Q: What surface does this antibody Fv cover on its target, a DUF4440 domain-containing protein from Bacillota?

A: Mostly a helical face near the N-terminus, plus a neighboring helix and nearby loop and strand residues. All structures and outcomes here are predictions, not laboratory measurements.

Q: The target sequence is: MENSSLKEHLYSLEERLLQPDVRKSVEELEILLADDFIEFGSSGRVFNKQQVIERLPNESTIQMTLMDFEVKLLAPDVALTTYRVLKHKDMKYSLRSSIWKLKEGKWQMVFHQGTPTVAP

The starting design is: VH: QVQLQQPGAELVRPGASVKLSCKASGYTFTSGPINWFKQRPDQGLEWIGRIFPGEGFTHYNQKFKDKAILTVDRSSSTAYMQLSSLTSEDSAVYYCTRRDYFSEPFSDSGYWGQGTSVTVSS VL: DVVMTQTPLSLPVSLGDQASISCRSSQTVQESDFFNSLHWYLQKPGQSPKLLIYKISNRASGVPDRFSGSGSGTDFTLKISRVEAEDLGVYFCSQVLKLDITFGGGTKLEIK

The two are predicted to dock like this:
Amino acid sequence: MENSSLKEHLYSLEERLLQPDVRKSVEELEILLADDFIEFGSSGRVFNKQQVIERLPNESTIQMTLMDFEVKLLAPDVALTTYRVLKHKDMKYSLRSSIWKLKEGKWQMVFHQGTPTVAP
Amino acid sequence: QVQLQQPGAELVRPGASVKLSCKASGYTFTSGPINWFKQRPDQGLEWIGRIFPGEGFTHYNQKFKDKAILTVDRSSSTAYMQLSSLTSEDSAVYYCTRRDYFSEPFSDSGYWGQGTSVTVSS
Amino acid sequence: DVVMTQTPLSLPVSLGDQASISCRSSQTVQESDFFNSLHWYLQKPGQSPKLLIYKISNRASGVPDRFSGSGSGTDFTLKISRVEAEDLGVYFCSQVLKLDITFGGGTKLEIK
């Protein structure tokens, strides 16, 4: 399903995951990440949900800008998001993809991958 | 039929709080956000904020972040807006609205409640 | 913060007239950016606002073709080629920028 409401919804969730206060909140991360969450980080490392919840609150704050956001509905309850992130501290860009699943009225991220890239 | 039911009027005293309701029916309550708007005769329309009923997350207009609190009760499919420390500036009609995930590709024509007229008597 | 300015605030017309309403935003609207869009609403007396034009120039479902929107950058115009009685009410422009919603002050279309 391609409609503007889903794109706005998932954009809002992706934006929250970039916000320092959300990244420091175990409670909000538990809401946003699925129990079987896996991340392939842009460093080449792999993280599960528990590892991300333990890591993010202790990371230094970095301002990030989300660009080029797109959503593709893969199934009625499964969506793919793709976007670009700029990290302002070192001006590095990465391409991002996430898979979101709808469960009990909530969208949760089940997969995230970052890939380093150059400025557009 | 999608419906957003709001009480017609609320009479409140300065300094008090009021909790406005917006009962949704005819669709899956968690399928899209609920937005709230304020309208005064002399000030036009203002967006207050939105809430995503499934996840419970909110997004506020900075002007209203210390005035309004948005919540939901998923069991009754009802969205709420609490307004605090009421003054005459808060006298207005307040609307709740919702967008349909499954309607047209881009449409902000969603469904509007009929509005609640809040009068803050001085 | 987005500031939107509508002119005129009141637009008296005779039925059958052409009408033109201007909207200026403090923030450029970028048509290629899904999260930066400009819309027009009509609120008839005693009713809730209703979407009229979305993304500058697209008529919402059921809106007659006598309504047209145009503009770019920071300057936008709503035109009514032949005003009918059902067109009377208050018109609002609105910009949605990164999900924040801002409205202009409104233009009341009323009988001369």
């Amino acid at each position: 399903m391609e409609n503007s409401s889903l794109k706005e919804h998932l954009y809002s969730l992706e934006e929250r995951l970039l916000q320092p206060d959300v990244r420091k909140s175990v409670e909000e991360l538990e809401i946003l990440l699925a129990d079987d969450f896996i991340e392939f980080g842009s460093s080449g490392r792999v993280f599960n949900k528990q590892q991300v919840i333990e890591r993010l609150p202790n990371e230094s704050t970095i301002q990030m800008t989300l660009m080029d956001f797109e959503v593709k509905l893969l199934a009625p309850d499964v969506a793919l998001t793709t976007y670009r992130v700029l990290k302002h501290k070192d001006m590095k860009y990465s391409l991002r993809s996430s898979i979101w699943k709808l469960k009990e009225g909530k969208w949760q991220m089940v997969f995230h991958q970052g890939t380093p890239t150059v400025a557009p | 039929q999608v419906q957003l039911q709001q009480p017609g009027a609320e009479l409140v005293r300065p300094g008090a709080s009021v909790k406005l309701s917006c009962k949704a029916s005819g669709y899956t309550f968690t399928s899209g956000p609920i937005n709230w708007f304020k309208q005064r005769p002399d000030q036009g329309l203002e967006w207050i904020g939105r809430i995503f009923p499934g996840e419970g997350f909110t997004h506020y207009n900075q002007k209203f972040k210390d005035k309004a609190i948005l919540t939901v009760d998923r069991s009754s499919s009802t969205a709420y807006m609490q307004l605090s420390s009421l003054t005459s500036e808060d006298s207005a009609v307040y609307y709740c609205t919702r967008r349909d995930y499954f309607s047209e590709p881009f449409s902000d024509s969603g469904y509007w409640g009929q509005g609640t007229s809040v009068t803050v008597s001085s | 913060d987005v500031v939107m300015t509508q002119t005129p605030l009141s637009l008296p017309v005779s039925l059958g007239d052409q009408a033109s309403i201007s909207c200026r935003s403090s923030q450029t609207v970028q048509e290629s950016d899904f999260f930066n869009s400009l819309h027009w609403y009509l609120q008839k007396p005693g009713q809730s606002p209703k979407l009229l034009i979305y993304k500058i120039s697209n008529r919402a479902s059921g809106v007659p073709d006598r309504f047209s929107g145009s503009g770019s950058g920071t300057d936008f115009t709503l035109k009514i080629s032949r005003v009918e009685a059902e067109d009377l009410g208050v018109y609002f422009c609105s910009q949605v920028l990164k999900l924040d919603i801002t409205f202009g002050g409104g233009t009341k279309l009323e009988i001369k």

Numbering is sequential along each chain. What comes of the first round, heavy-chain Thr30→Tyr, Phe57→Leu, Thr58→Pro and Asp100→Asn?

A: It ranks higher and becomes the working design. In CDR-H2, Leu57 keeps the phenylalanine's contacts with target Arg16, Ile31 and Leu32 but gives up Leu13 and Glu28. Position 58, which only grazed target Arg16, gains a backbone hydrogen bond to it, perhaps because proline stiffens the loop. Tyr30 meets target Gly105 as threonine did, and Asn100 loses a faint touch on target Ser5. No mutation can take sole credit.

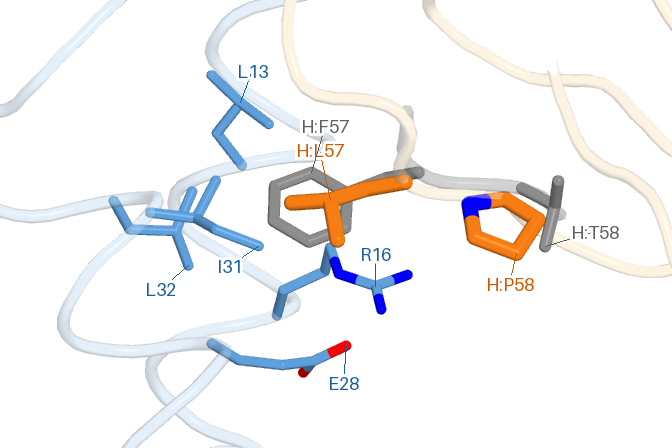
Heavy-chain Phe57→Leu and Thr58→Pro by target Leu13, Arg16, Glu28, Ile31 and Leu32, with old side chains gray, new ones orange and the target blue. Throughout, dashed lines are the polar contacts of just the one model drawn; a bond that most other predictions lack is treated as absent in the text.

Q: And heavy-chain Glu55→Pro, His59→Tyr and Tyr101→Leu, with light-chain Leu99→Tyr?

A: That scores far below the working design, with no reliable placement on the target. Heavy-chain Glu55 normally hydrogen-bonds to target His9 and the Trp107 backbone while lying against Leu13 and Lys106. Proline cannot supply those bonds, a plausible cause.

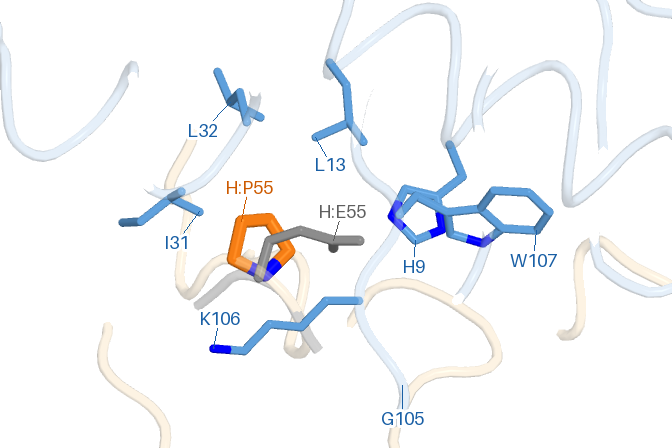
Heavy-chain Glu55→Pro, overlaid on the earlier pose, by target His9, Leu13, Lys106 and Trp107.

Q: What about heavy-chain Gly54→Ala and Leu57→Gln, with light-chain Phe35→Met?

A: The variant ranks much lower, and its position is uncertain. Glutamine brings a polar group to the greasy patch at target Ile31 and Leu32. Methionine removes the CDR-L1 ring resting on target Lys7, Tyr11 and Phe69. Heavy-chain Gly54 only skims target Gly105 and Lys106.

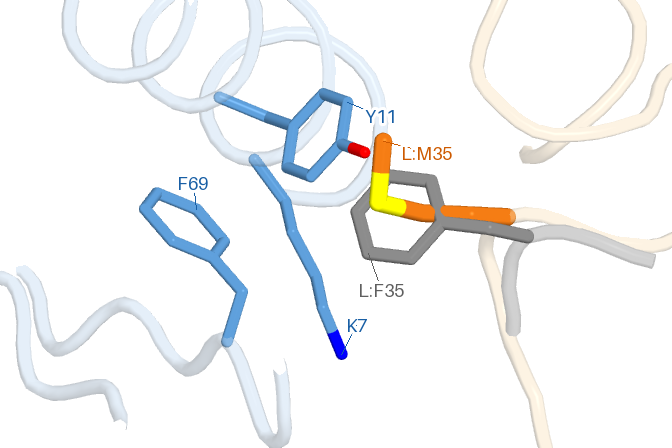
Light-chain Phe35→Met, overlaid on the earlier pose, by target Lys7, Tyr11 and Phe69.

Q: Suppose heavy-chain Gly54→Ala comes with light-chain Phe34→Leu and Phe35→Ile?

A: This is predicted to destabilize the complex greatly, leaving no trustworthy pose. Light-chain Phe34 covers target Ser4, Lys7 and Glu8, next to Phe35. Branched side chains stay hydrophobic but may fit less well than flat rings, though the alanine could also be responsible.

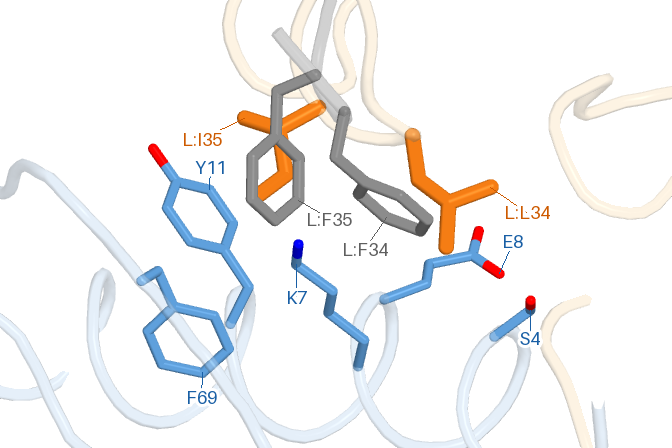
Light-chain Phe34→Leu and Phe35→Ile by target Ser4, Lys7, Glu8, Tyr11 and Phe69.

Q: How do heavy-chain Leu57→Phe and Tyr101→Ser fare with light-chain Leu99→Phe?

A: They score far lower. Heavy-chain Phe57 regains target Leu13 and Glu28, and heavy-chain Arg74 now meets target Lys106, while Ser101 loses a marginal contact with target Ser5. In CDR-L3, Phe99 keeps target Glu8 and Tyr11 but loses Ser12, and light-chain Phe35 leaves target Phe69. The bulkier residue at 99 may unsettle its neighbors.

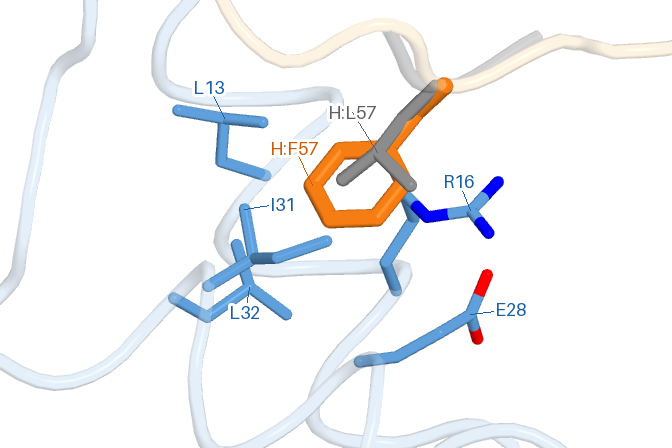
Heavy-chain Leu57→Phe by target Leu13, Arg16, Glu28, Ile31 and Leu32.

Q: Next, heavy-chain Glu55→Thr, Leu57→Glu and Pro58→Gly, with light-chain Phe35→Met?

A: The design ranks far lower and cannot be placed with confidence. Threonine is probably too short for Glu55's hydrogen bonds, Glu57 would put charge beside target Ile31 and Leu32, and glycine loosens the backbone that bonds to target Arg16. The light-chain ring against target Tyr11 goes too.

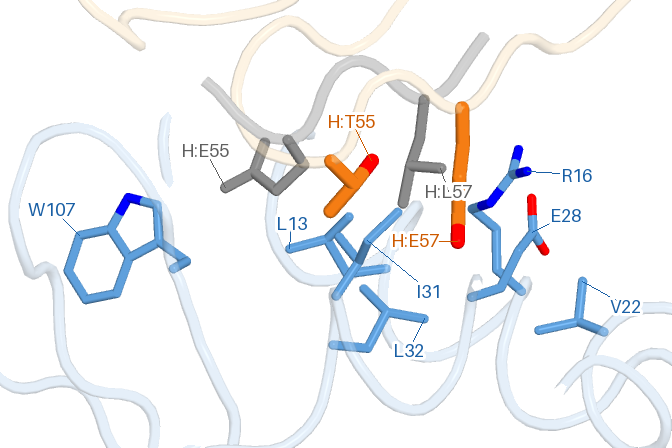
Heavy-chain Glu55→Thr and Leu57→Glu, overlaid on the earlier pose, by target Leu13, Arg16, Ile31, Leu32 and Trp107.

Q: What follows from heavy-chain Ser103→Phe with light-chain Phe34→Trp and Leu99→His?

A: It scores below the working design. Light-chain Trp34 trades target Ser4 for Tyr11 and Phe69, keeping Lys7 and Glu8. His99 leaves target Glu8, stays on Tyr11 and hydrogen-bonds to Ser12 and Glu15. Heavy-chain 103 has no stable contact either way. The new bonds may not repay the cost of stripping water from polar groups.

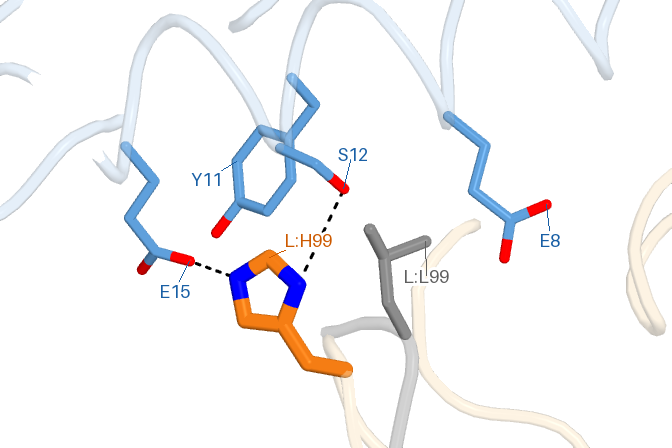
Light-chain Leu99→His by target Glu8, Tyr11, Ser12 and Glu15.

Q: And heavy-chain Tyr30→Asp and Phe52→Ser, with light-chain Phe35→Tyr and Leu99→Met?

A: A large destabilization is predicted, with no dependable binding mode. Serine removes the heavy-chain ring covering target His9 and Ser12, and aspartate brings charge near target Gly105. The light-chain mutations are milder, but both alter the surface against target Tyr11.

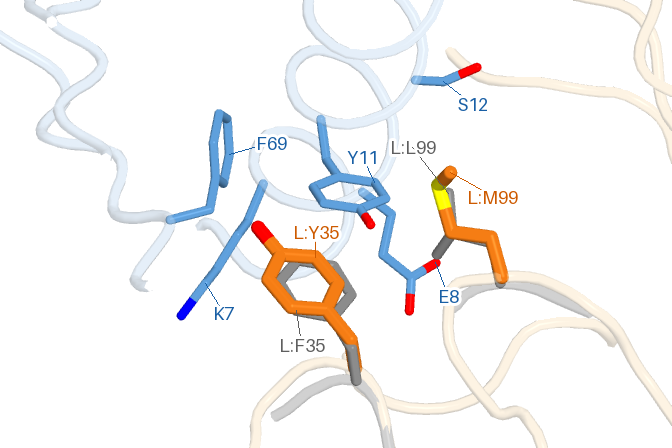
Light-chain Phe35→Tyr and Leu99→Met, overlaid on the earlier pose, by target Lys7, Glu8, Tyr11, Ser12 and Phe69.

Q: How about heavy-chain Tyr101→Leu and Glu104→Leu, with light-chain Phe34→Pro and Phe35→Gln?

A: These rank much lower. Light-chain Pro34 loses target Ser4, Lys7 and Glu8. Gln35 hydrogen-bonds to target Tyr11 but abandons Lys7 and Phe69. The heavy-chain positions had only glancing contacts, so lost aromatic packing is the likelier explanation.

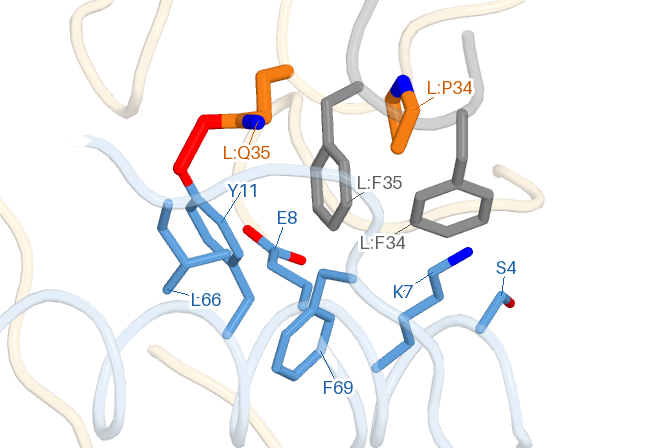
Light-chain Phe34→Pro and Phe35→Gln by target Ser4, Lys7, Glu8, Tyr11 and Phe69.

Q: Where does heavy-chain Tyr101→Lys with light-chain Phe34→Tyr and Leu99→Asp land?

A: Far below the working design in score, and without a credible pose. Light-chain Asp99 would replace hydrophobic packing with a negative charge beside target Glu8, inviting repulsion. Its effect cannot be separated from the added hydroxyl or the lysine.

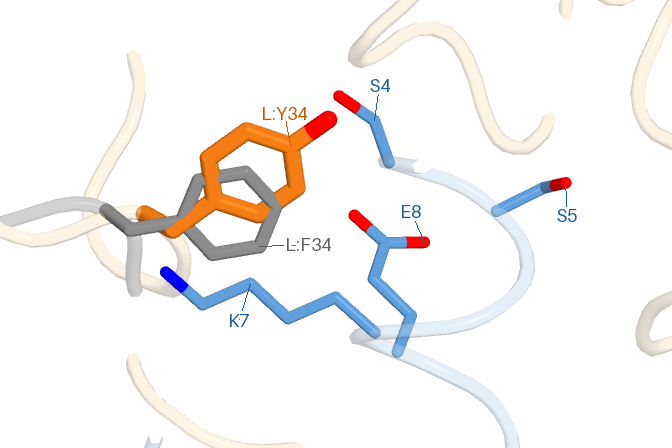
Light-chain Phe34→Tyr, overlaid on the earlier pose, by target Ser4, Ser5, Lys7 and Glu8.

Q: What of heavy-chain Tyr30→Leu, Phe52→Tyr and Glu104→Arg, with light-chain Phe34→Leu?

A: The set ranks far lower, its docking unresolved. Heavy-chain Tyr52 may crowd target His9 and Ser12 with its hydroxyl, and light-chain 34 again loses its ring. Arg104 reverses a charge near target Glu2 and Ser4. The old contacts single out no cause.

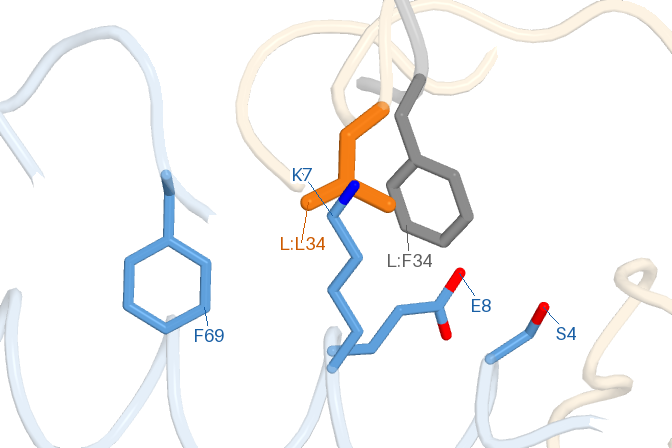
Light-chain Phe34→Leu, overlaid on the earlier pose, by target Ser4, Lys7, Glu8 and Phe69.

Q: And heavy-chain Phe52→Gly, Glu55→Gln, Pro58→Ser and Phe106→Ile?

A: They are predicted to destabilize the complex severely, and no convincing pose emerges. Glycine removes the side chain against target His9 and Ser12, glutamine drops the charge near target Lys106, and serine frees the backbone by target Arg16. Heavy-chain Phe106 only brushed target Glu2, so the CDR-H2 changes probably matter more.

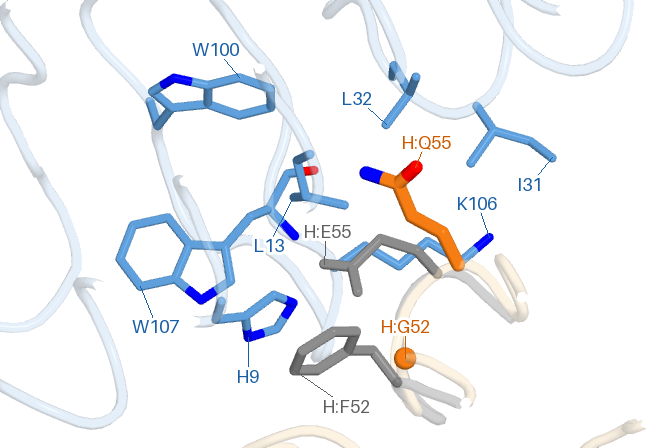
Heavy-chain Phe52→Gly and Glu55→Gln, overlaid on the earlier pose, by target His9, Leu13, Lys106 and Trp107.

Q: What happens with heavy-chain Tyr30→Thr, Ser31→Asp and Asn100→Asp?

A: This scores above the working design and replaces it. Positions 30 and 100 return to their starting residues. Thr30 meets target Gly105 as tyrosine did, and neither 31 nor 100 holds a steady contact before or after. The contacts at these positions do not explain the gain.

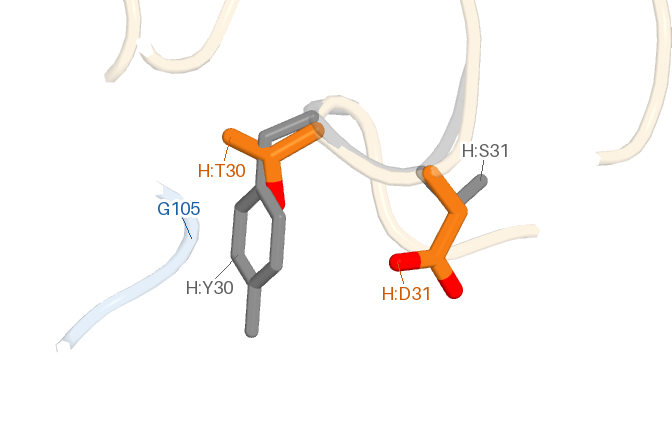
Heavy-chain Tyr30→Thr and Ser31→Asp, with target Gly105.

Q: How does that design take heavy-chain Thr30→His, Leu57→Asp and Tyr101→Leu, with light-chain Leu99→Asn?

A: It ranks much lower, with no reliable orientation. Heavy-chain Leu57 now touches target Glu28 as well as Arg16, Ile31 and Leu32, so aspartate would face both a like charge and hydrophobic neighbors. Light-chain Asn99 would probably pack less well against target Tyr11.

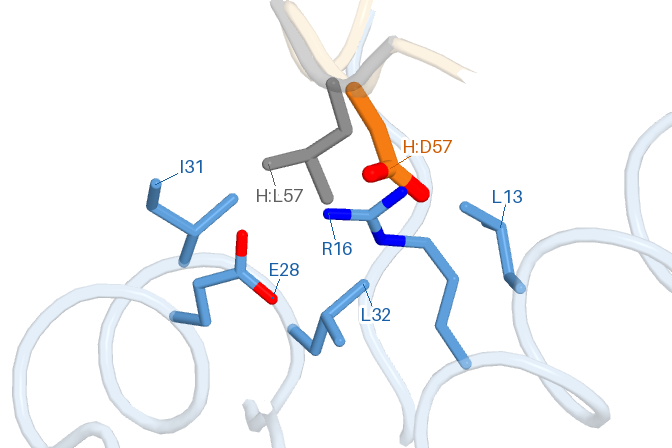
Heavy-chain Leu57→Asp, overlaid on the earlier pose, by target Leu13, Arg16, Glu28, Ile31 and Leu32.

Q: And heavy-chain Asp100→Leu, Glu104→Asp and Phe106→Ile?

A: The variant scores about level, so the working design stays. Asp104 hydrogen-bonds to target Ser4, which glutamate only grazed, while 100 and 106 remain without stable contacts. This part of CDR-H3 seems tolerant, and the extra bond brings no evident net benefit.

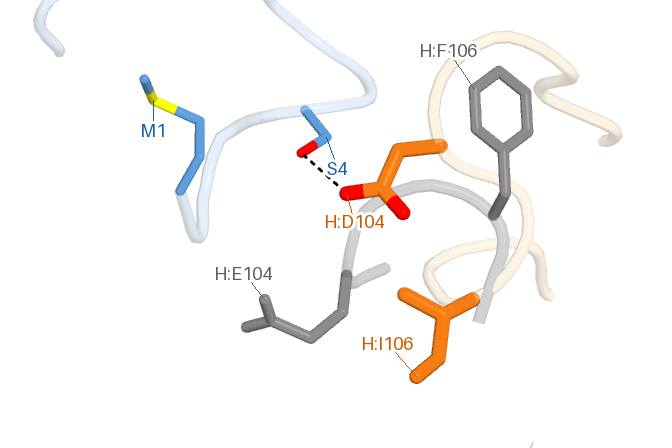
Heavy-chain Glu104→Asp and Phe106→Ile by target Met1 and Ser4, with the old binder overlaid on the new pose.

Q: What about heavy-chain Leu57→Thr, Tyr101→Phe and Phe102→Met, with light-chain Phe34→Asn?

A: That ranks far lower, and the pose is unreliable. Heavy-chain 101 and 102 had no lasting contacts. Suspicion therefore falls on the smaller, polar replacements: threonine by target Ile31 and Leu32, and asparagine by target Ser4, Lys7 and Glu8.

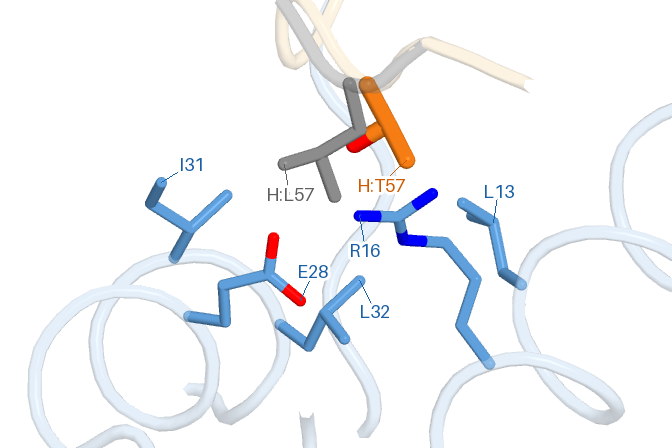
Heavy-chain Leu57→Thr, overlaid on the earlier pose, by target Leu13, Arg16, Glu28, Ile31 and Leu32.

Q: Which design is best overall?

A: The one from round thirteen, which ranks higher than the start and has a confidently predicted interface. It carries heavy-chain Ser31→Asp, Phe57→Leu and Thr58→Pro.

Its sequence is: VH: QVQLQQPGAELVRPGASVKLSCKASGYTFTDGPINWFKQRPDQGLEWIGRIFPGEGLPHYNQKFKDKAILTVDRSSSTAYMQLSSLTSEDSAVYYCTRRDYFSEPFSDSGYWGQGTSVTVSS VL: DVVMTQTPLSLPVSLGDQASISCRSSQTVQESDFFNSLHWYLQKPGQSPKLLIYKISNRASGVPDRFSGSGSGTDFTLKISRVEAEDLGVYFCSQVLKLDITFGGGTKLEIK

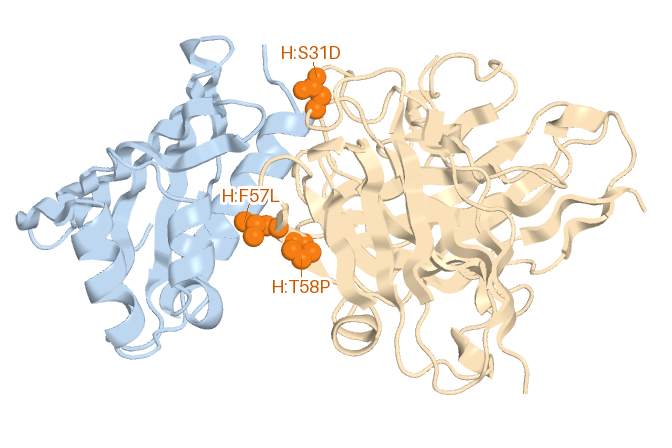
The final complex, target pale blue and binder pale orange, with side chains that differ from the start as orange spheres.

Q: What does this target want from a binder?

A: The predictions favor an interface carried by CDR-H2 and the light chain, although grouped mutations make each preference an inference. On the heavy chain, that means phenylalanine at 52 over target His9 and Ser12, glutamate at 55 bonding to target His9 and the Trp107 backbone, a hydrophobic leucine at 57 against target Ile31 and Leu32, and proline at 58 by target Arg16. At the edge, heavy-chain Thr30 meets target Gly105, and heavy-chain Arg74 bonds to the backbone of target Glu104.

On the light chain, they favor phenylalanines at 34 and 35 and leucine at 99, together covering target Ser4, Lys7, Glu8, Tyr11, Ser12 and Phe69. Heavy-chain 100, 104 and 106 appear more flexible in what they accept. The predictions argue against polar or charged residues at heavy-chain 57 and light-chain 99, removing the aromatic rings, replacing heavy-chain Glu55, and trading hydrophobic packing for new hydrogen bonds.